The target was argininosuccinate lyase from Alphaproteobacteria.

Target sequence: MRYGFAALLATVVASPALAEDLVFTLVNESSHTIVEMYVSPVEQEDWGENILTVEEVAPGTGGDVTIADGLDVCDYDIRLVSAEGGDTNVTQNLCEMTTLTVSD

Starting antibody Fv, each chain numbered sequentially: VH: EVQLVQSGAEVKKPGESLKISCKGSGYDFTLYTIGWVRQMPGKGLEWMGMIKLVVLYAYYSEKFKVQVTISADKSISTAYLQWSSLKASDTAMYYCARELLTFGDKSGYWGQGTLVTVSS VL: DIVMTQTPLSLSVTPGQPASISCRSSQSVLFSRYTNSLHWYLQKPGQSPQLLIYEASNRASGVPDRFSGSGSGTDFTLKISRVEAEDVGVYYCMQYYQRQSTFGQGTKVEIK

Predicted starting complex, target first:
Amino acid sequence: MRYGFAALLATVVASPALAEDLVFTLVNESSHTIVEMYVSPVEQEDWGENILTVEEVAPGTGGDVTIADGLDVCDYDIRLVSAEGGDTNVTQNLCEMTTLTVSD
Amino acid sequence: EVQLVQSGAEVKKPGESLKISCKGSGYDFTLYTIGWVRQMPGKGLEWMGMIKLVVLYAYYSEKFKVQVTISADKSISTAYLQWSSLKASDTAMYYCARELLTFGDKSGYWGQGTLVTVSS
Amino acid sequence: DIVMTQTPLSLSVTPGQPASISCRSSQSVLFSRYTNSLHWYLQKPGQSPQLLIYEASNRASGVPDRFSGSGSGTDFTLKISRVEAEDVGVYYCMQYYQRQSTFGQGTKVEIK
């Protein structure tokens, strides 16, 4: 009998590892004061909740943003809301591009 | 200057395939979303769907999601609308439009339209 | 889907008179507390649509100040303070609240 190869499938049925948080740097080179930020995988229909933890991101400023949604995906939409009125969308692969610059 | 230039008018028979194009110029094509809009003869505008160019992900109106395919080729700044099997009811004007980003240019940009005629 | 309902569907106006067009959404299109996710377009005869009003109340580049938009949430109005011959066409509202957009049915504006 030549079995043998139960090449293991090391099916460790690993407990599903939660994906690590994604971090990217937002750089606000626009003239807008950003007061809300929504970050959602592109395949989701809803935007979810505002994730901005500071009151605002003023023109000419920036900071790090952490995505802790527990998902293992790279392609995100980012919706930015201006205190001066309006919003804008930016799409990015946040696994490859870790700086997002917003301009007028 | 920002422009969206669509492919020329098409005359087709039912059952034929078709791929029409929308080429963007004068801006960074990949930073924007391109939407597709149908207008049947004498009727109003209908949103068909849109494509996020950076990641090539398409969203569809429920009405159109099994009827058309939206795609793009980033290397030539071109979005596409495609049918695998045309019907006479697909006779319409088709527009592409660039998503408005209100942090920047507050002009809307639309293609000139592509008239598709499907007749036996 | 968010349904956009325009009234009236047709409007005949004497030149120089005001016009008013209503657009109602089946649910609120106010994104957060800041942004009414609604645009107004004009399609003149034989032309592609053109942007008139963005985010409910802001005039697009080059749009005359006789056009104004107002409203919030579910109820929006486009006003033309004095209709001119060049304003003839079909006016559409469009919502973009989430990743699905929808147009209203359109309002045809004609000169008497």
């Amino acid at each position: 009998m030549r079995y043998g190869f139960a090449a293991l499938l090391a099916t460790v049925v690993a407990s599903p590892a939660l994906a690590e948080d994604l971090v990217f740097t937002l750089v606000n080179e626009s003239s807008h004061t950003i007061v809300e930020m929504y970050v959602s995988p592109v395949e989701q229909e809803d935007w979810g909740e505002n994730i901005l933890t500071v009151e605002e991101v003023a023109p000419g400023t920036g900071g790090d943003v952490t995505i802790a949604d527990g998902l293992d995906v790279c392609d995100y939409d980012i919706r930015l809301v201006s205190a001066e009125g309006g919003d804008t969308n930016v799409t990015q692969n946040l696994c490859e591009m870790t700086t997002l610059t917003v301009s007028d | 200057e920002v422009q969206l230039v669509q492919s020329g008018a098409e005359v087709k028979k039912p059952g034929e395939s078709l791929k029409i194009s929308c080429k963007g110029s004068g801006y960074d094509f990949t930073l924007y979303t391109i939407g597709w809009v149908r207008q049947m003869p004498g009727k109003g505008l209908e949103w068909m769907g849109m494509i996020k160019l950076v990641v090539l992900y398409a969203y569809y109106s429920e009405k159109f999601k099994v009827q058309v395919t939206i795609s793009a080729d980033k290397s030539i700044s071109t979005a596409y609308l495609q049918w695998s099997s045309l019907k006479a009811s697909d006779t319409a004007m088709y527009y592409c439009a660039r998503e408005l980003l209100t942090f920047g240019d507050k002009s809307g940009y639309w293609g000139q339209g592509t008239l598709v005629t499907v007749s036996s | 889907d968010i349904v956009m309902t325009q009234t009236p569907l047709s409007l005949s106006v004497t030149p120089g008179q005001p016009a008013s067009i209503s657009c109602r959404s089946s649910q609120s299109v106010l994104f957060s507390r800041y942004t009414n996710s609604l645009h107004w377009y004009l399609q003149k005869p034989g032309q592609s649509p053109q942007l008139l009003i963005y985010e409910a109340s802001n005039r697009a580049s080059g749009v005359p100040d006789r056009f104004s938009g107002s409203g919030s949430g579910t109820d929006f109005t486009l006003k033309i303070s004095r209709v001119e011959a060049e304003d003839v066409g079909v006016y559409y509202c469009m919502q973009y609240y989430q990743r699905q957009s929808t147009f209203g049915q359109g309002t045809k504006v004609e000169i008497k």

All structures were computer models, and the effects on binding were predicted from them rather than measured.

## Step 1: heavy 104

Mutating heavy glycine 104 to serine was predicted to be tolerated. The glycine had only grazed target Asp104, whereas serine rested against it, but light Arg99 lost its packing with target Trp47. The starting design remained the reference, the best design so far.

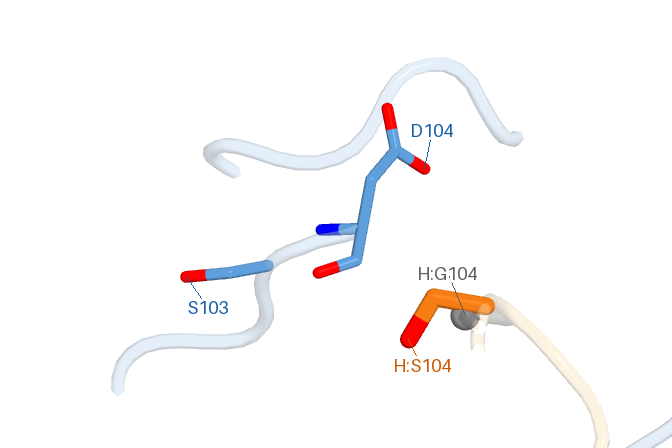
Heavy glycine 104 (gray) to serine (orange), beside target Ser103 and Asp104 (blue). Throughout, dashed lines are the polar contacts of just the one model drawn; a bond that most other predictions lack is treated as absent in the text.

## Step 2: heavy 55 and 99

Heavy valine 55 to leucine, with heavy glutamate 99 to methionine, was predicted to be damaging. Leucine reached target Gln92 and Asn93 but left Val42. Methionine lost glutamate's hydrogen bond to target Asn89, and heavy Thr102 lost its bond to the target Asp87 backbone. The new packing may not have repaid these losses.

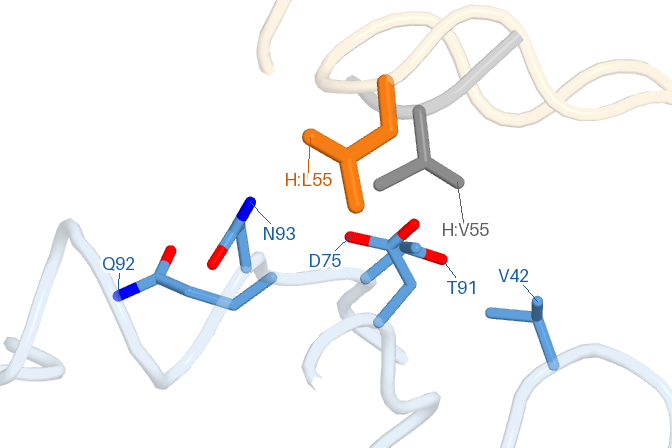
Heavy valine 55 to leucine, with target Val42, Asp75, Thr91, Gln92 and Asn93.

## Step 3: heavy 101 and light 97

Heavy leucine 101 to threonine and light tyrosine 97 to phenylalanine were together predicted to be neutral. Neither residue at heavy 101 made much contact. Light 97 bonded to target Arg79 through its backbone, which probably made the tyrosine hydroxyl dispensable.

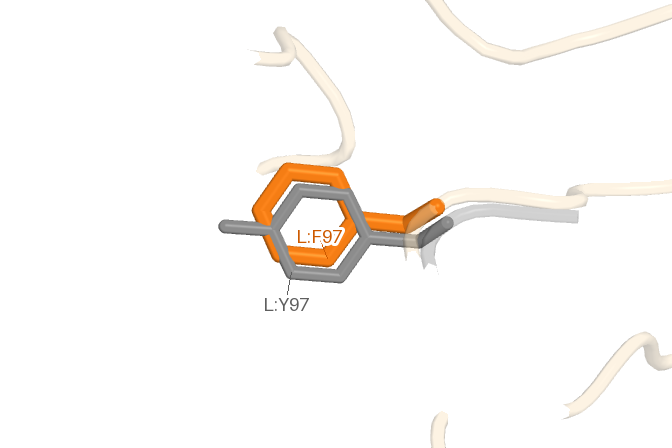
Light tyrosine 97 to phenylalanine, with no target residue near enough to draw.

## Step 4: light 98

Light glutamine 98 to lysine was tolerated, with no predicted gain. Glutamine had packed against target Asp46 and hydrogen-bonded to the Trp47 backbone. Lysine made a salt bridge with that aspartate instead, apparently an even trade.

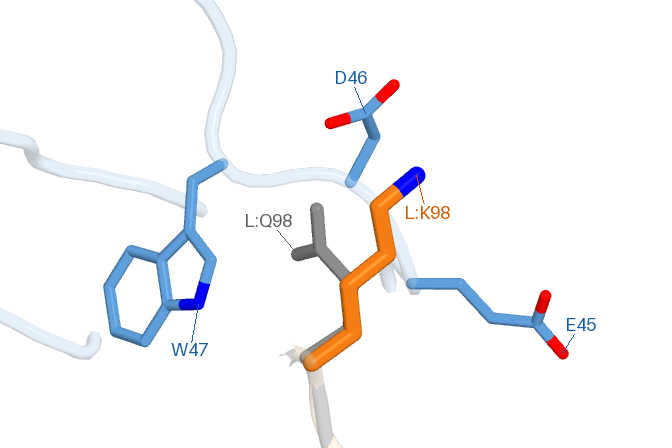
Light glutamine 98 to lysine, near target Glu45, Asp46 and Trp47.

## Step 5: heavy 99 and 104, light 99

This step combined heavy glutamate 99 to threonine, heavy glycine 104 to leucine and light arginine 99 to asparagine, and was predicted to be severely damaging. The antibody could not be placed reliably, so the new contacts were unknown. Losing the arginine's salt bridge to target Asp77 and hydrogen bonds to Ser40 and Gln44 was a plausible cause, though not an isolated one.

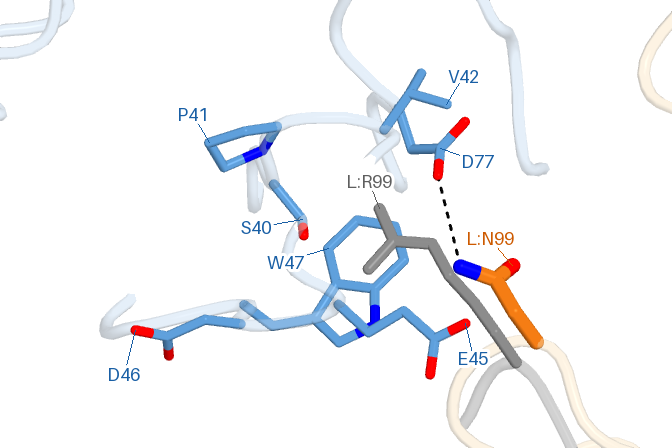
Light arginine 99 to asparagine, with target residues including Ser40, Trp47 and Asp77.

## Step 6: light 31 and 34

Changing light phenylalanine 31 to tyrosine and light tyrosine 34 to lysine had a damaging predicted effect. The new tyrosine kept target Tyr38, Trp47 and Arg79 but lost Val81. Lysine only brushed target Val35, Glu36 and Val81, where the old ring had packed. Poorer cover of these valines, along with hydrogen bonds lost elsewhere, may have been responsible.

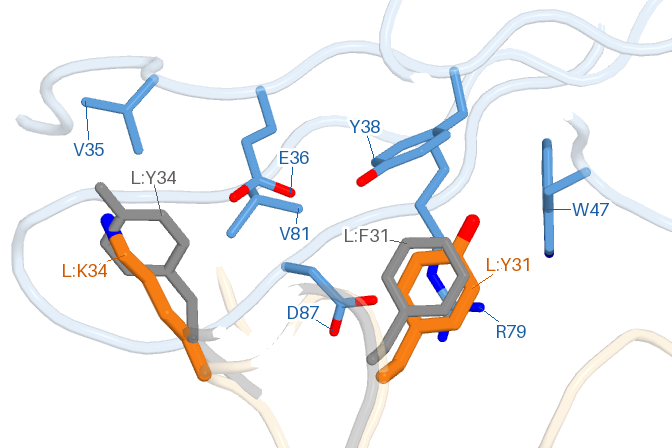
Light phenylalanine 31 to tyrosine and tyrosine 34 to lysine, around target Val35, Tyr38, Trp47 and Val81.

## Step 7: heavy 52, light 34 and 98

Heavy lysine 52 to tyrosine, light tyrosine 34 to methionine and light glutamine 98 to arginine were jointly predicted to be highly damaging. No trustworthy arrangement of the complex emerged. Tyrosine could not replace the lysine's salt bridge to target Asp77, but any of the mutations might have contributed.

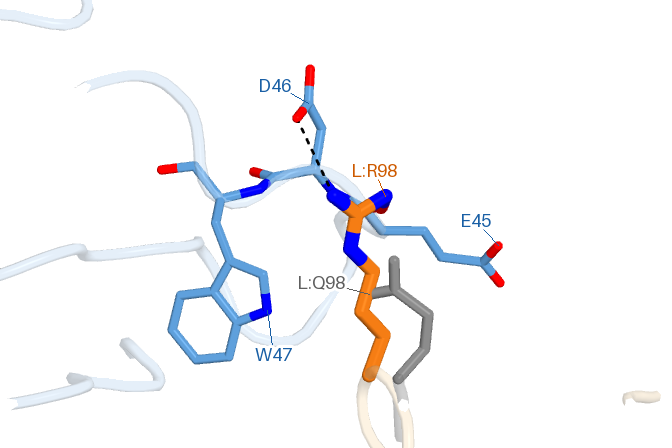
Light glutamine 98 to arginine near target Glu45, Asp46 and Trp47, with the old binder laid onto the new pose.

## Step 8: heavy 52 and 55

Heavy lysine 52 to histidine plus heavy valine 55 to asparagine was predicted to be damaging. The salt bridge to target Asp77 became a hydrogen bond, and asparagine traded valine's packing on target Val42, Asp75 and Thr91 for a bond to Glu43. Histidine, being mostly uncharged, was probably a poorer partner for this acidic patch.

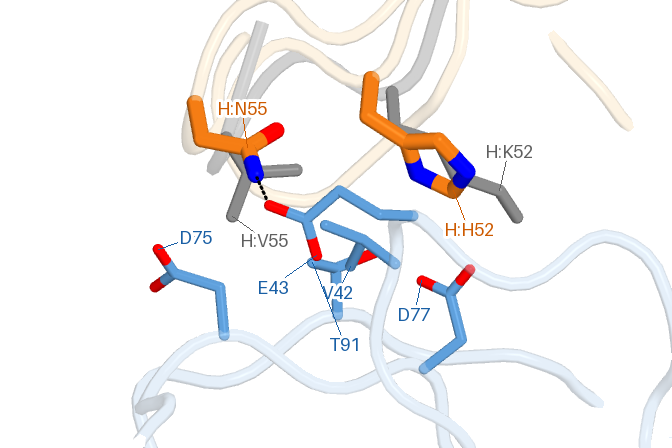
Heavy lysine 52 to histidine and valine 55 to asparagine near target Glu43, Asp77 and Thr91, with the old binder overlaid on the new pose.

## Step 9: heavy 103, light 37 and 55

Heavy phenylalanine 103 to valine, light serine 37 to tyrosine and light glutamate 55 to glutamine made a damaging combination in the prediction. Phenylalanine had lain against target His32, Ile34, Leu80, Ser82, Asp87, Thr88 and Val102, of which valine reached only Thr88. Both new light residues hydrogen-bonded to target Asp87, though glutamate's bonds to the target backbone disappeared. Vacating the largely hydrophobic patch was a likely cost.

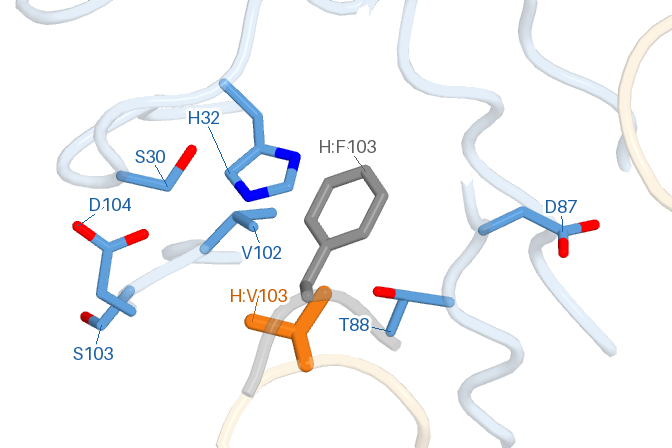
Heavy phenylalanine 103 to valine, with target residues including His32, Thr88 and Val102.

## Step 10: heavy 103

On its own, heavy phenylalanine 103 to aspartate was predicted to be damaging. The ring's packing vanished, and a negative charge sat near target Asp104. This single mutation supported the inference that the site favored a large nonpolar side chain.

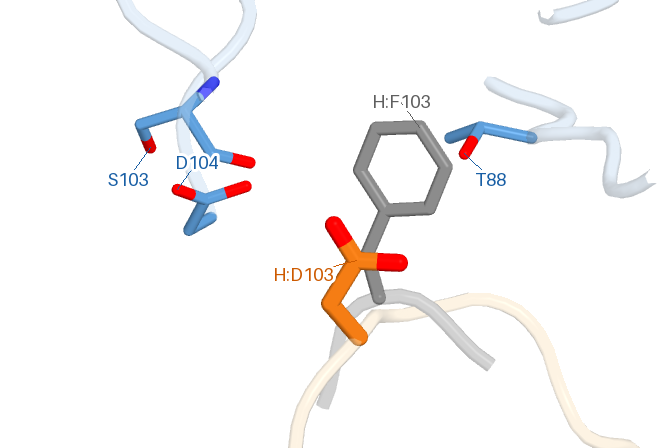
Heavy phenylalanine 103 to aspartate near target Thr88, Ser103 and Asp104, with the old binder superimposed on the new pose.

## Step 11: light 99

Light arginine 99 to lysine was predicted to be advantageous and entered the reference. Lysine kept the salt bridge to target Asp77, the bonds to Ser40 and the Gln44 backbone, and the packing against Trp47. It added a bond to the target Pro41 backbone and packing against Gln44 and Glu45. Its compact charged tip may have fitted this loop better than arginine's broad, flat one.

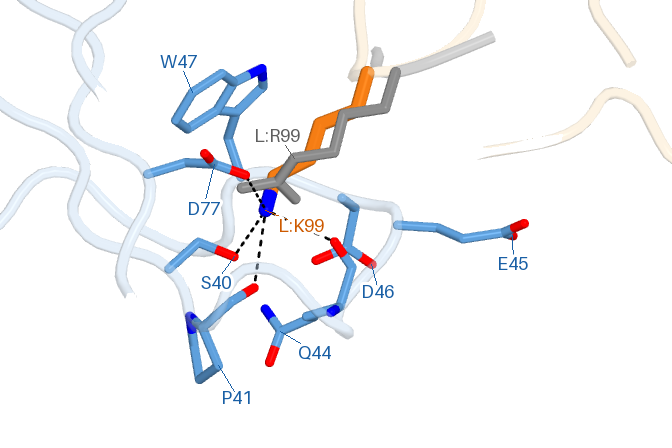
Light arginine 99 to lysine, among target Ser40, Pro41, Gln44, Glu45, Trp47 and Asp77.

## Step 12: heavy 59 and 101

Pairing heavy tyrosine 59 to valine with heavy leucine 101 to tyrosine gave a predicted advantage, and both were carried forward. Valine gave up hydrogen bonds to target Val42 and Asp77. Where leucine had made only glancing contact, however, the new tyrosine packed against target Thr88 and Ser103 and bonded to the latter's backbone. That gain may have outweighed the loss, but neither mutation was tested alone.

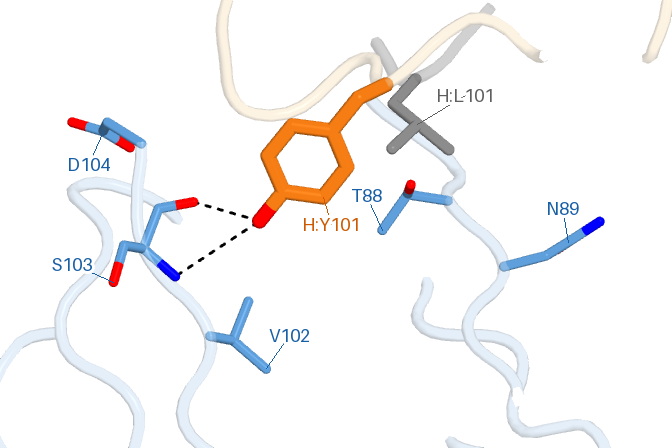
Heavy leucine 101 to tyrosine, beside target Thr88, Asn89 and Ser103.

## Step 13: heavy 57, 101 and 102

In the heavy chain, tyrosine 57 to valine, tyrosine 101 to asparagine and threonine 102 to isoleucine were together predicted to be damaging. Valine kept target Val42 but lost Glu43, and asparagine bonded to target Thr88 but left Ser103. Isoleucine touched target Gly86 but lost threonine's bond to the Asp87 backbone. Reduced aromatic packing and that missing bond could each have mattered.

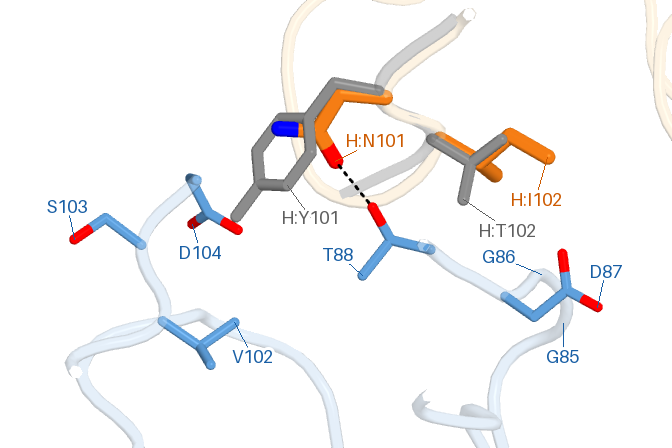
Heavy tyrosine 101 to asparagine and threonine 102 to isoleucine, near target Gly86, Asp87, Thr88 and Ser103.

## Step 14: heavy 107 and light 34

Heavy serine 107 to aspartate and light tyrosine 34 to arginine were predicted to be tolerated, leaving the reference unchanged. Heavy 107 made no lasting contact either way. Arginine lost target Glu36 but still packed against Val35 and Val81. Its flat end perhaps imitated a ring better than the lysine of step 6 had.

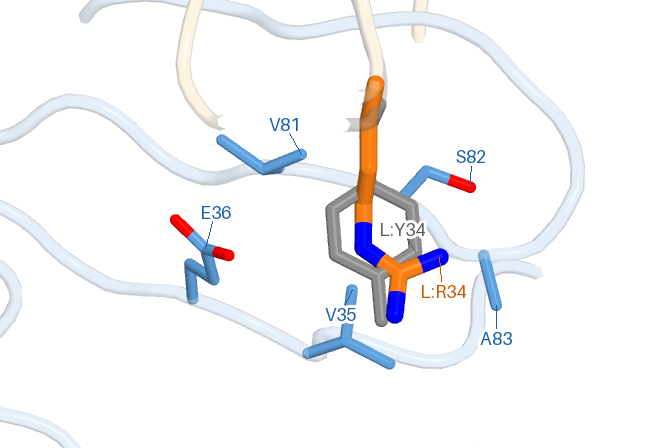
Light tyrosine 34 to arginine, with target Val35, Glu36 and Val81.

## Step 15: heavy 99

The charge reversal of heavy glutamate 99 to arginine was predicted to be neutral and was not kept. The hydrogen bond to target Asn89 disappeared, and arginine found no stable partner. Meanwhile heavy Thr102 met target Asp104, and light Tyr96 bonded to target Asp87. The lost bond therefore seemed replaceable.

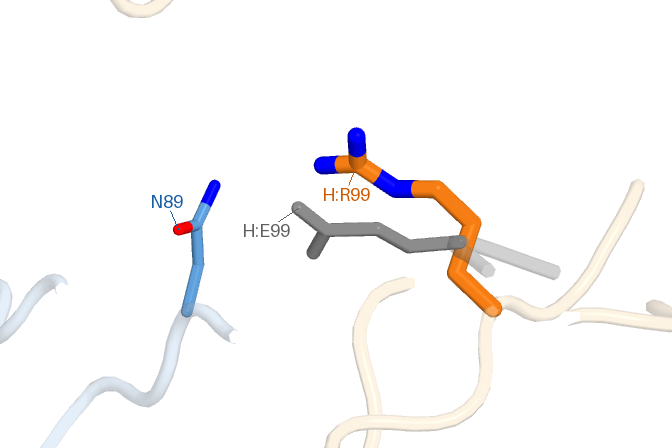
Heavy glutamate 99 to arginine, beside target Asn89.

## Step 16: heavy 33 and 53, light 58

Heavy threonine 33 to glycine, heavy leucine 53 to proline and light asparagine 58 to tyrosine were predicted to be advantageous, and all joined the reference. None of the old residues had held steady contact, and of the new ones only tyrosine did, lying against target Gly85. Light Thr35 and Tyr96 gained hydrogen bonds to target Asp87, while light Phe31 left target Val81. Glycine and proline may have adjusted the heavy loops, so the ring could not take sole credit.

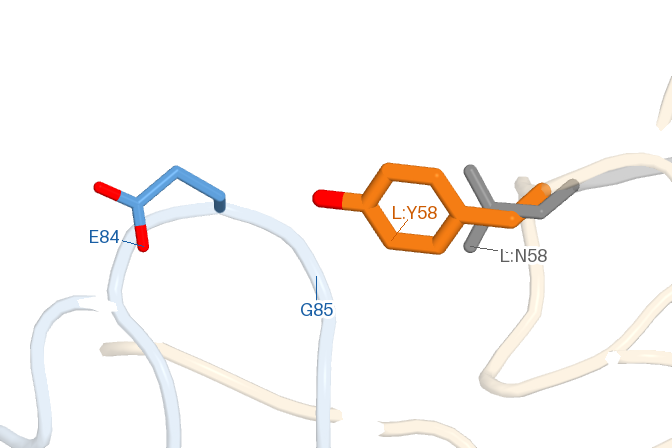
Light asparagine 58 to tyrosine, next to target Glu84 and Gly85.

## Step 17: light 97 and 99

Light tyrosine 97 to arginine, with light lysine 99 back to arginine, was predicted to be damaging. Light 97 kept its backbone bond to target Arg79. Light Arg99 added a bond to the target Glu45 backbone but lost packing against Gln44 and Glu45, and light Gln98 lost its contacts. This agreed with the preference for lysine in step 11, although the other mutation may have contributed.

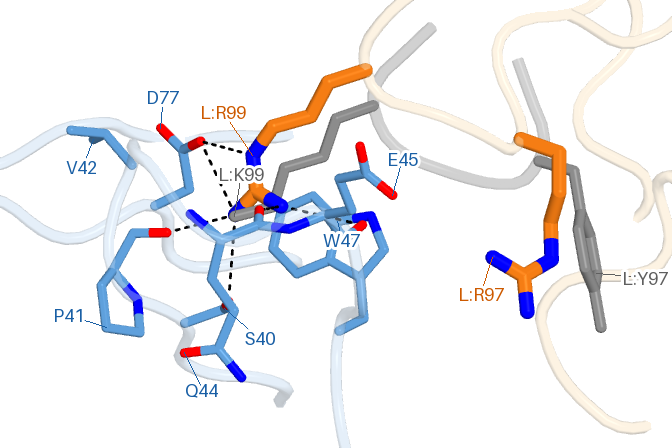
Light tyrosine 97 and lysine 99, each to arginine, near target Ser40, Gln44, Glu45 and Asp77.

## Step 18: heavy 57

For heavy tyrosine 57 to histidine, the prediction was essentially unchanged, and the reference stood. Histidine preserved the packing against target Val42 and Glu43 and added a bond to the Val42 backbone. The contacts did not explain why that bond brought no benefit.

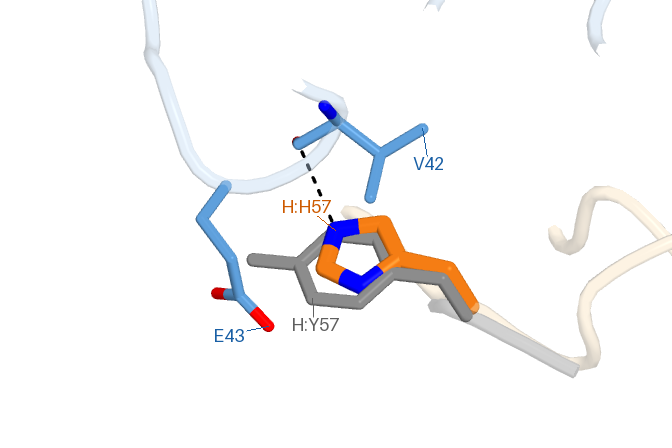
Heavy tyrosine 57 to histidine, with target Val42 and Glu43.

## The final design and the target's preferences

The best design was the reference from step 16, predicted to be far better than the start, with a confidently modelled interface. It carried heavy Gly33, Pro53, Val59 and Tyr101, and light Tyr58 and Lys99.

Final sequence: VH: EVQLVQSGAEVKKPGESLKISCKGSGYDFTLYGIGWVRQMPGKGLEWMGMIKPVVLYAVYSEKFKVQVTISADKSISTAYLQWSSLKASDTAMYYCARELYTFGDKSGYWGQGTLVTVSS VL: DIVMTQTPLSLSVTPGQPASISCRSSQSVLFSRYTNSLHWYLQKPGQSPQLLIYEASYRASGVPDRFSGSGSGTDFTLKISRVEAEDVGVYYCMQYYQKQSTFGQGTKVEIK

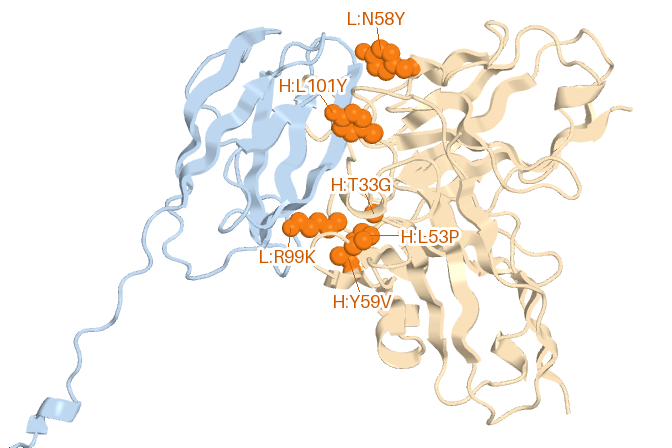
The final complex, with the target pale blue, the binder pale orange and the side chains that differ from the start as orange spheres.

The predictions favored positive charge around target Asp77, supplied by lysines at light 99 and, less certainly, heavy 52. They also favored a large hydrophobic ring at heavy 103, against target Ile34, Leu80 and Val102. Light Phe31 covered target Tyr38 and Trp47, while light 34 appeared to need a side chain able to lie across target Val35 and Val81, as tyrosine and arginine did. Tyrosines at heavy 101 and light 58 extended the interface, though both were favored only within combinations. Heavy 57, heavy 99 and light 98 each accepted a substitute.

The predictions argued against an acidic side chain at heavy 103 and, from combined mutations only, against shrinking that residue or removing the charges facing target Asp77. Extra hydrogen bonds alone were no assurance of better predicted binding, especially when they came at the expense of packing or a salt bridge.